Side-chain replacements in a nanobody directed at an RsaL-like HTH domain-containing protein

The site on this RsaL-like HTH domain-containing protein from Betaproteobacteria posed a mixed chemical problem. Its N-terminal segment and nearby helices presented aliphatic side chains interspersed with acids and bases, so a binder had to cover nonpolar surface while accommodating charges of both signs.

Target sequence: MKLKIYTGAEVRELRRKLHLNQSEFWAPFQTTQSGGSRYESGREIPDPVQVLLNIAFGTDAKAAAIFDELRAFGNPKNKAKAAQGEAK

Starting nanobody sequence: EVQLVESGGGVVQPGGSLRLSCAASGFTLSDNDAYWYRQAAGIERELIASISSNGYTNYADSVKGRFTISRDNSENTMYLQMNSLRAEDTGLYYCVKREGEGKRSLVLNRVWGQGTLVTVSS

Backbone model:
């Protein structure tokens, strides 16, 4: 699977389409309003937040693939599922 | 081997224009999302423009309306047209590609060019 790098402008547009203020939008990403404002203006969004954005706004298939890979990392018995995650 | 080589940087007066080029080798540029970053001295680097494999473009507020990202798929080259340049646009400009083209990887590795210097001064 291929993770997307979201720009601040893309994220601001996503927020506006959801009719959320910065505090509401950024809270699920464990990001303060001031931090979120900086990201929307062009400050580089950290990679952990980028992974979360790919889960939240990516396709169902991408979100599932991310989940399966992390589960396989933390629980080796799920490794066969992660290898097949692209099929779903 | 994957490589990105920037060119077109230089010294320009405020209000001037420059066109940066990013020649890609070792991969097909049109199959990939590609990015322009810049970094001024003492400032965190900034993601200023992107072009998706589908041709969708996005820009940071600081450059929107002045900069245009594009690519020429026959030349495997990405461009950044910079108009109405300002002193605050001074910095190193990097072209960037996301590594792991559909491969199994959660690591957001980036392939960086070496950078081209843009100086906007009177």
């Amino acid at each position: 699977m291929k993770l997307k790098i979201y720009t601040g402008a893309e994220v601001r547009e996503l927020r506006r389409k959801l009719h959320l203020n910065q505090s509401e939008f950024w809270a699920p990403f464990q990001t303060t309003q001031s931090g979120g404002s900086r990201y929307e203006s062009g400050r580089e969004i950290p990679d952990p937040v980028q992974v979360l954005l790919n889960i939240a706004f990516g396709t169902d298939a991408k979100a599932a693939a991310i989940f399966d890979e992390l589960r396989a990392f933390g629980n080796p018995k799920n490794k066969a599922k992660a290898a097949q995650g692209e099929a779903k | 081997e994957v490589q990105l080589v920037e060119s077109g940087g230089g010294v320009v007066q405020p209000g001037g224009s420059l066109r940066l080029s990013c020649a890609a080798s070792g991969f097909t540029l049109s199959d990939n999302d590609a990015y322009w970053y810049r970094q001024a001295a003492g400032i965190e680097r900034e993601l200023i423009a992107s072009i998706s494999s589908n041709g969708y473009t996005n820009y940071a507020d600081s450059v929107k309306g002045r900069f245009t990202i594009s690519r020429d798929n026959s030349e495997n080259t990405m461009y950044l047209q910079m108009n109405s340049l300002r002193a605050e646009d001074t910095g190193l400009y990097y072209c960037v590609k996301r590594e792991g083209e559909g491969k199994r990887s959660l690591v957001l590795n980036r392939v960086w060019g070496q950078g081209t210097l843009v100086t906007v001064s009177s």

All structures were modeled, and every statement about binding is a prediction drawn from those models rather than a measurement. Residues are numbered sequentially along each chain, not by an antibody scheme, and all replacements were made in the nanobody.

Trial 1. The starting design received Tyr35 to Arg in CDR1, with Glu101 to Asp and Leu108 to Asp in CDR3. Tyr35 had rested on target Ile5, Glu101 had grazed target Lys2, and Leu108 had lain against target Leu3, Asp47 and Gln50. The combination was predicted to diminish binding greatly. No reliable pose emerged. Placing charges against nonpolar residues, one also beside target Asp47, was a plausible cause, although the three effects could not be separated.

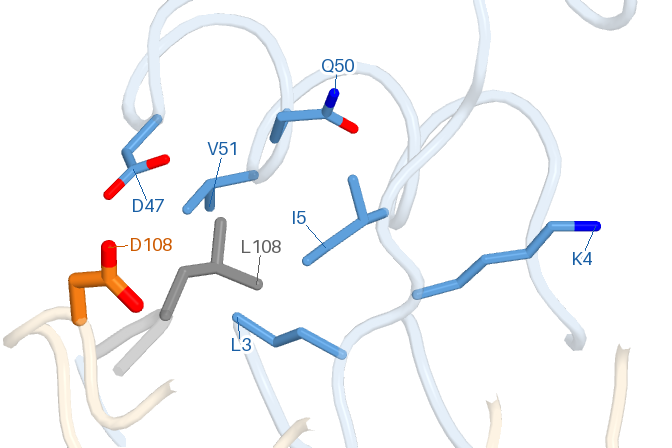
Leu108 to Asp is overlaid on the earlier pose, with the old side chain gray, the new one orange, and target Leu3, Lys4, Ile5, Asp47, Gln50 and Val51 blue. In every panel, a dashed line is a polar contact in that particular model; a bond that most other predictions lack is treated as absent in the text.

Trial 2. Ser105 to Arg changed a CDR3 residue that had only brushed target Met1, Leu3 and Glu69. The variant underperformed the starting design in silico. Its placement was uncertain, but arginine may have been too bulky here to profit from the nearby acid.

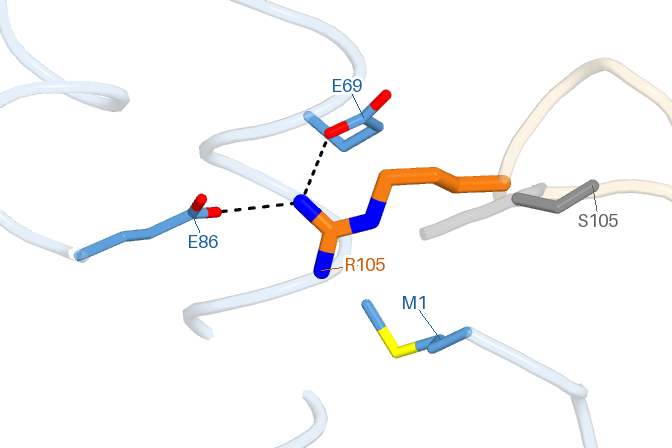
Ser105 to Arg is shown with target Met1, Glu69 and Glu86.

Trial 3. Leu106 to Gln altered a CDR3 side chain nestled among target Met1, Ile66, Glu69 and Leu70. The replacement was computed to be highly unfavorable. The complex could not be modeled with confidence, and a polar amide probably suited this largely hydrophobic patch poorly.

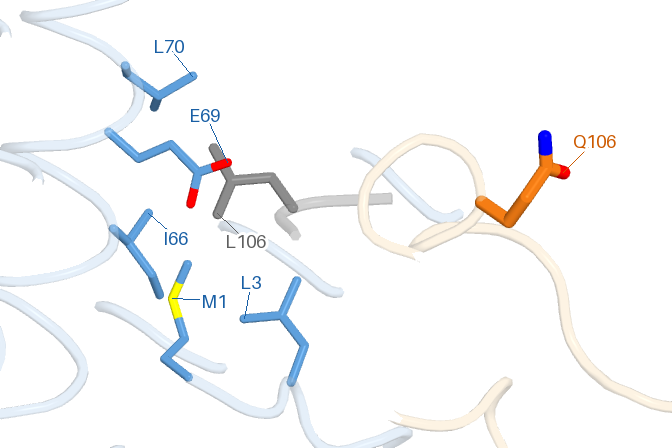
Leu106 to Gln is overlaid on the earlier pose beside target Met1, Leu3, Ile66, Glu69 and Leu70.

Trial 4. Ser52 to Arg lengthened a CDR2 residue that had made no consistent target contact. This was predicted to boost binding greatly, and the variant became the best design so far. Arg52 formed a salt bridge with target Glu10 and a hydrogen bond to the backbone of target Ile5, which apparently outweighed the like charge of nearby target Lys4. Elsewhere, binder Asn58 met target Ala9, and framework Arg45 and Asp61 gained backbone hydrogen bonds to target Glu44 and Ser41, respectively. Arginine likely spanned a gap that serine could not.

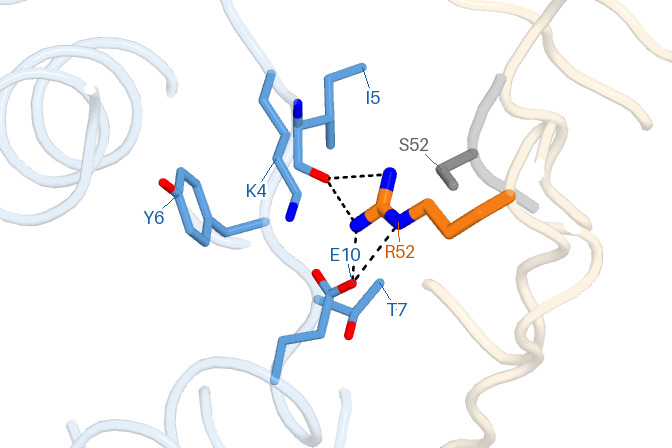
Ser52 to Arg is shown with target Lys4, Ile5, Tyr6, Thr7 and Glu10.

Trial 5. Gly100 to Gln, Leu106 to Asn and Leu108 to Gly were combined in CDR3 of the Arg52 design. Gly100 had lacked a steady partner, while the leucines had covered the patches around target Ile66 and Leu3. In silico, the variant underperformed by a wide margin. It had no dependable pose, most plausibly because both hydrophobic side chains were gone.

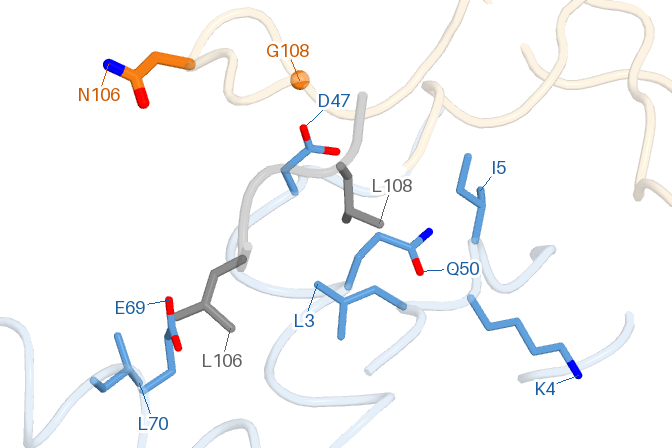
Leu106 to Asn and Leu108 to Gly are overlaid on the earlier pose beside target Leu3, Lys4, Ile5, Asp47, Gln50, Glu69 and Leu70.

Trial 6. Tyr35 to Phe, Asn58 to Arg and Arg104 to Ala altered all three CDRs. Tyr35 and Arg104 had touched target Ile5 and Ala83, respectively, each also hydrogen bonding to its partner's backbone, and Asn58 had contacted target Thr7, Ala9 and Glu10. The set was computed to be strongly unfavorable. Its geometry was unresolved, leaving lost hydrogen bonds and crowding at position 58 as possible explanations.

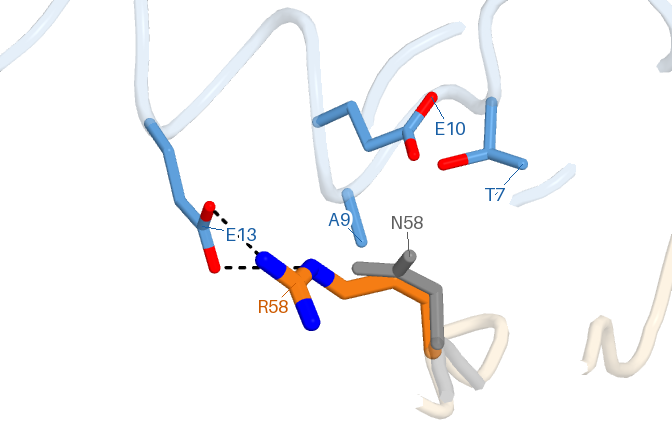
Asn58 to Arg is shown with target Thr7, Ala9, Glu10 and Glu13.

Trial 7. Leu108 to Asn was made alone, at the residue lying against target Leu3, Asp47 and Gln50. Predicted binding diminished sharply. No convincing pose was found. Because asparagine is branched and only somewhat smaller, the result suggested that leucine's nonpolar character mattered despite its partly polar surroundings.

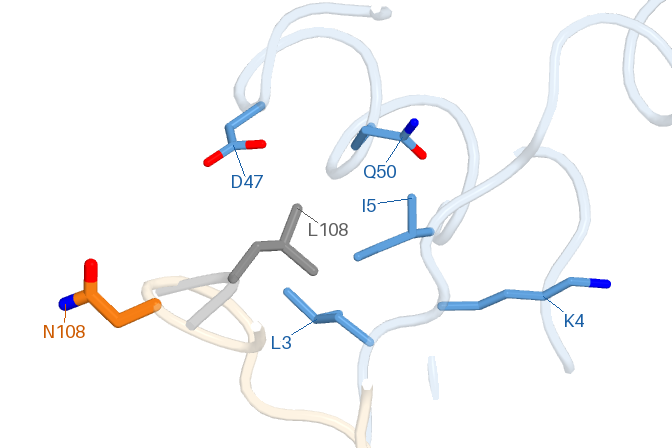
Leu108 to Asn is overlaid on the earlier pose beside target Leu3, Lys4, Ile5, Asp47 and Gln50.

Trial 8. Leu106 to Asp introduced an acid where leucine had met target Met1, Ile66, Glu69 and Leu70. The variant badly underperformed the best design so far in silico. It could not be placed reliably. Burying a carboxylate would be costly, and repulsion from target Glu69 may have added to the penalty.

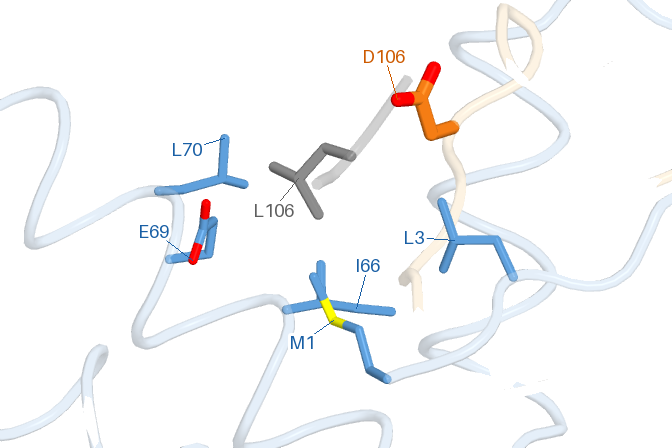
Leu106 to Asp is overlaid on the earlier pose beside target Met1, Leu3, Ile66, Glu69 and Leu70.

Trial 9. Gly100 to Asp introduced an acid at a CDR3 position without a steady target contact. The replacement was computed to be favorable and was carried forward with Arg52. Asp100 formed a salt bridge with target Lys2, against which binder Arg98 now also packed. The acid probably helped by offsetting these neighboring positive charges.

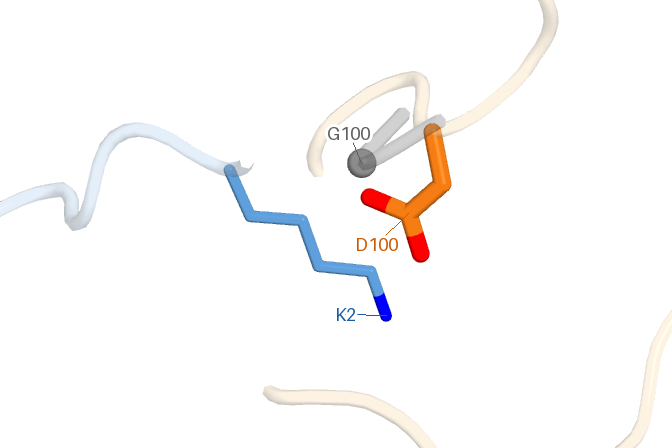
Gly100 to Asp is shown with target Lys2.

Trial 10. Arg98 to Asp, Leu106 to Met and Arg110 to Ser were made together in CDR3. Arg98 had contacted target Lys2, Leu3 and Ile5, hydrogen bonding to the Leu3 backbone. Leu106 had occupied the patch around target Ile66, and Arg110 had touched target Ile5 and paired with target Asp47. Together they were predicted to diminish binding severely. With no trustworthy pose, loss of the arginine contacts was a reasonable guess, and methionine could not be judged separately.

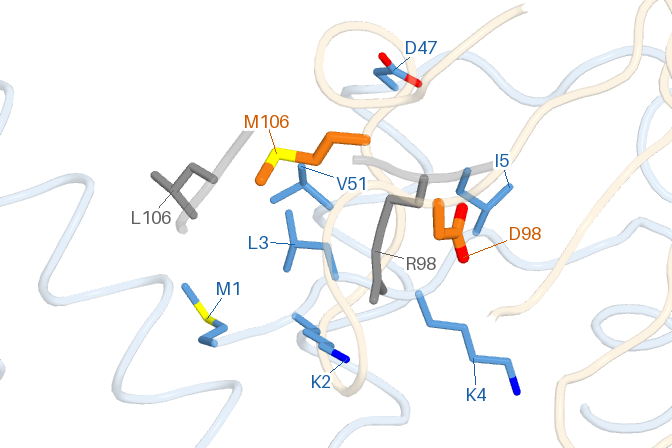
Leu106 to Met and Arg98 to Asp are overlaid on the earlier pose beside target Met1, Lys2, Leu3, Lys4, Ile5, Asp47 and Val51.

Trial 11. Ala34 to Met in CDR1 and Tyr56 to Lys in CDR2 accompanied Leu106 to Ile. Only Leu106 had held steady contacts, with target Met1, Ile66, Glu69 and Leu70. The variant outperformed the best design so far in silico, and all three replacements were kept. Lys56 formed a salt bridge with target Glu13, Ile106 retained the leucine's partners except Met1, and Met34 had no consistent partner. The new charge pair may have supplied the gain while isoleucine preserved the packing, but neither was tested alone.

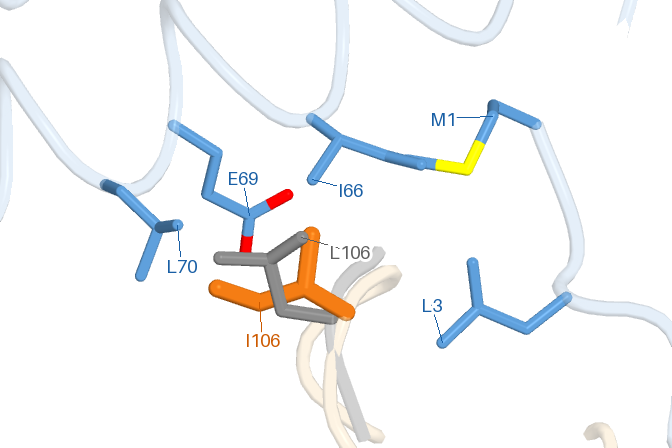
Leu106 to Ile is shown with target Met1, Leu3, Ile66, Glu69 and Leu70.

Trial 12. Arg104 to Tyr, Ser105 to Ala and Val107 to Ile were combined in CDR3. Arg104 had by then lain against target Phe73, Ser105 had touched target Met1 and hydrogen bonded to target Glu69, and Val107 had lacked a regular contact. Predicted binding was essentially unchanged, and the replacements were not kept. Tyr104 met target Glu69 and Phe73, Ala105 lost only the side-chain hydrogen bond, and Ile107 stayed unengaged. The bridge from binder Lys56 to target Glu13 also disappeared, so gains and losses may have canceled.

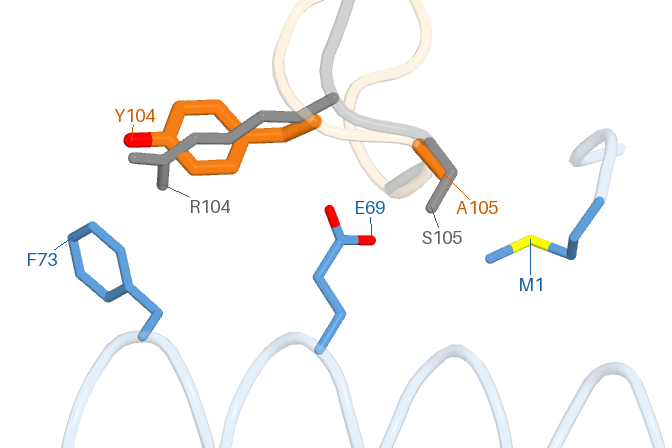
Ser105 to Ala and Arg104 to Tyr are shown with target Met1, Glu69 and Phe73.

Trial 13. Asn58 to Asp, Ser105 to Tyr and Arg110 to Ile were introduced together. Asn58 had adjoined target Thr7 and Ala9, Ser105 had engaged target Met1 and Glu69, and Arg110 had spanned target Ile5 and Asp47. The computed effect was very unfavorable. No pose was well supported. An acid near target Glu10, bulk at position 105 and removal of the salt bridge to target Asp47 could each have contributed.

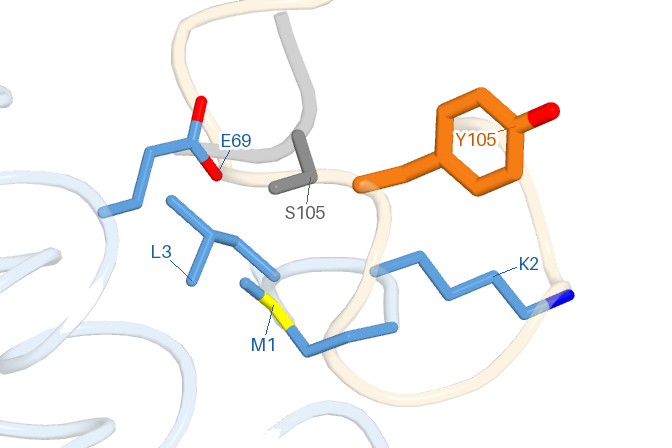
Ser105 to Tyr is overlaid on the earlier pose beside target Met1, Lys2, Leu3 and Glu69.

Trial 14. Ser50 to His enlarged a CDR2 residue that had scarcely reached target Thr7. It was predicted to diminish binding greatly. Yet His50 hydrogen bonded to target Thr7 and packed against both it and target Glu10, so the contacts did not explain the result. The ring may have been difficult to accommodate.

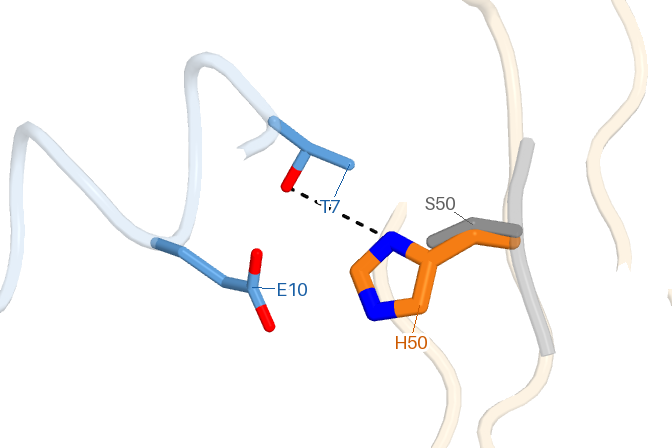
Ser50 to His is shown with target Thr7 and Glu10.

Trial 15. Arg110 to His changed only the residue that had rested on target Ile5 and formed a salt bridge with target Asp47. The variant underperformed heavily in silico. Its pose was indeterminate. Histidine, shorter and mostly neutral, probably could not sustain the charge pair.

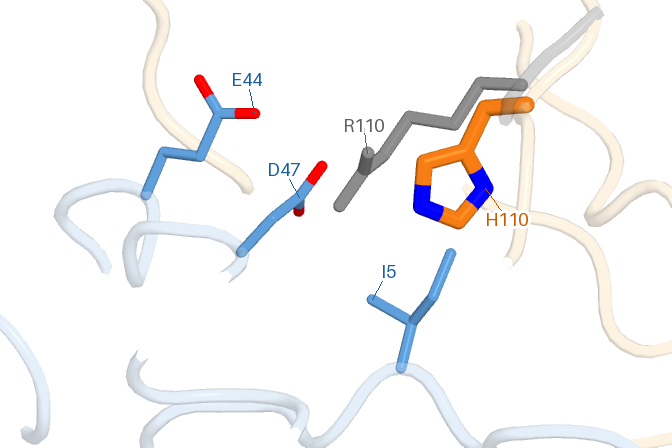
Arg110 to His is overlaid on the earlier pose beside target Ile5, Glu44 and Asp47.

Trial 16. Ser50 to Phe placed a nonpolar ring where serine had lightly touched target Thr7. This was computed to be highly unfavorable. Phe50 packed against that threonine, but framework Glu44 and Glu46 lost their packing with target Arg43 and Gly42, and binder Arg45 lost its backbone hydrogen bond to target Glu44. Taken with the histidine result, this suggested that bulk here disturbed the seating of the nanobody.

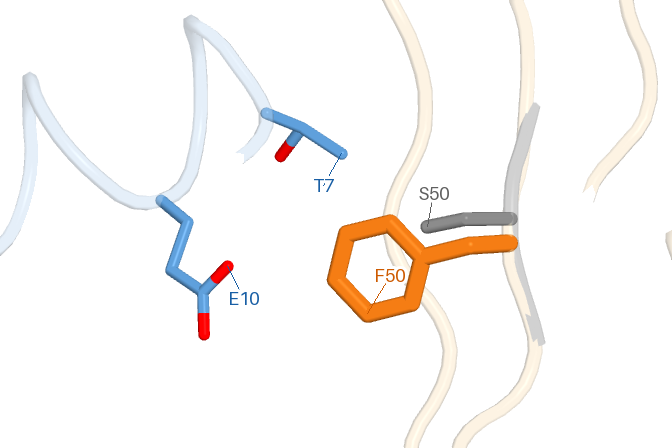
Ser50 to Phe is shown with target Thr7 and Glu10.

Trial 17. Ile106 to Asn altered the side chain covering target Ile66, Glu69 and Leu70. Relative to the best design so far, predicted binding diminished steeply. No credible pose resulted. As with glutamine and aspartate, a polar group seemed a poor substitute for an aliphatic one.

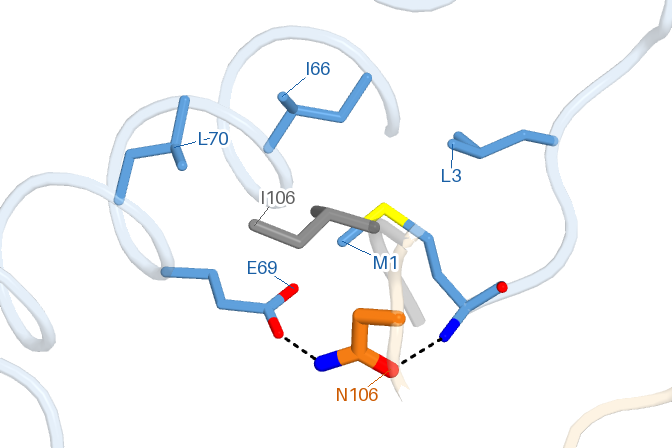
Ile106 to Asn is shown with target Met1, Leu3, Ile66, Glu69 and Leu70.

The best design overall came from trial 11 and carried Ala34 to Met, Ser52 to Arg, Tyr56 to Lys, Gly100 to Asp and Leu106 to Ile. It far outperformed the starting design in silico, and its interface was modeled with confidence.

Final nanobody sequence: EVQLVESGGGVVQPGGSLRLSCAASGFTLSDNDMYWYRQAAGIERELIASIRSNGKTNYADSVKGRFTISRDNSENTMYLQMNSLRAEDTGLYYCVKREDEGKRSIVLNRVWGQGTLVTVSS

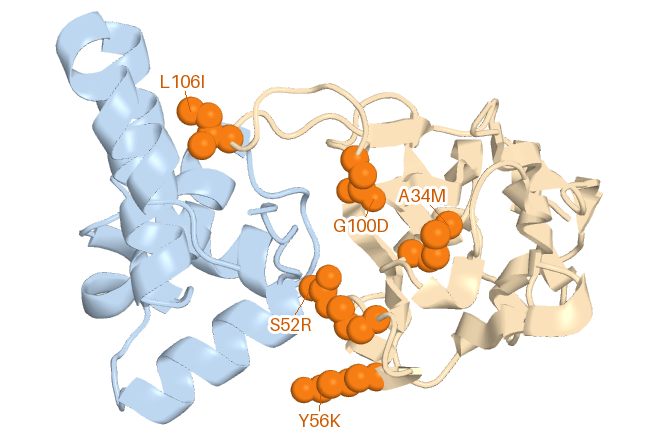
The whole final complex is shown with the target pale blue, the binder pale orange, and side chains that differ from the start as orange spheres.

Overall, the predictions favored a binder with aliphatic CDR3 side chains at two positions: leucine or isoleucine at 106, against target Ile66 and Leu70, and leucine at 108, against target Leu3. They also favored matched charges, most clearly arginines at 52 and 110 for target Glu10 and Asp47. Aspartate at 100 was favorable, although its bridge to target Lys2 was not evident in the final model, and lysine at 56, facing target Glu13, was supported only in combination. Binder Tyr35 and Arg98 hydrogen bonded to the target's N-terminal backbone, and the framework lay along target Ser41 to Glu44, but these residues were not tested singly. Positions 104, 105 and 107 tolerated one joint change. The predictions argued against polar residues at 106 or 108, loss of the long cation at 110, rings in place of serine at 50 and, less firmly, large side chains at 105.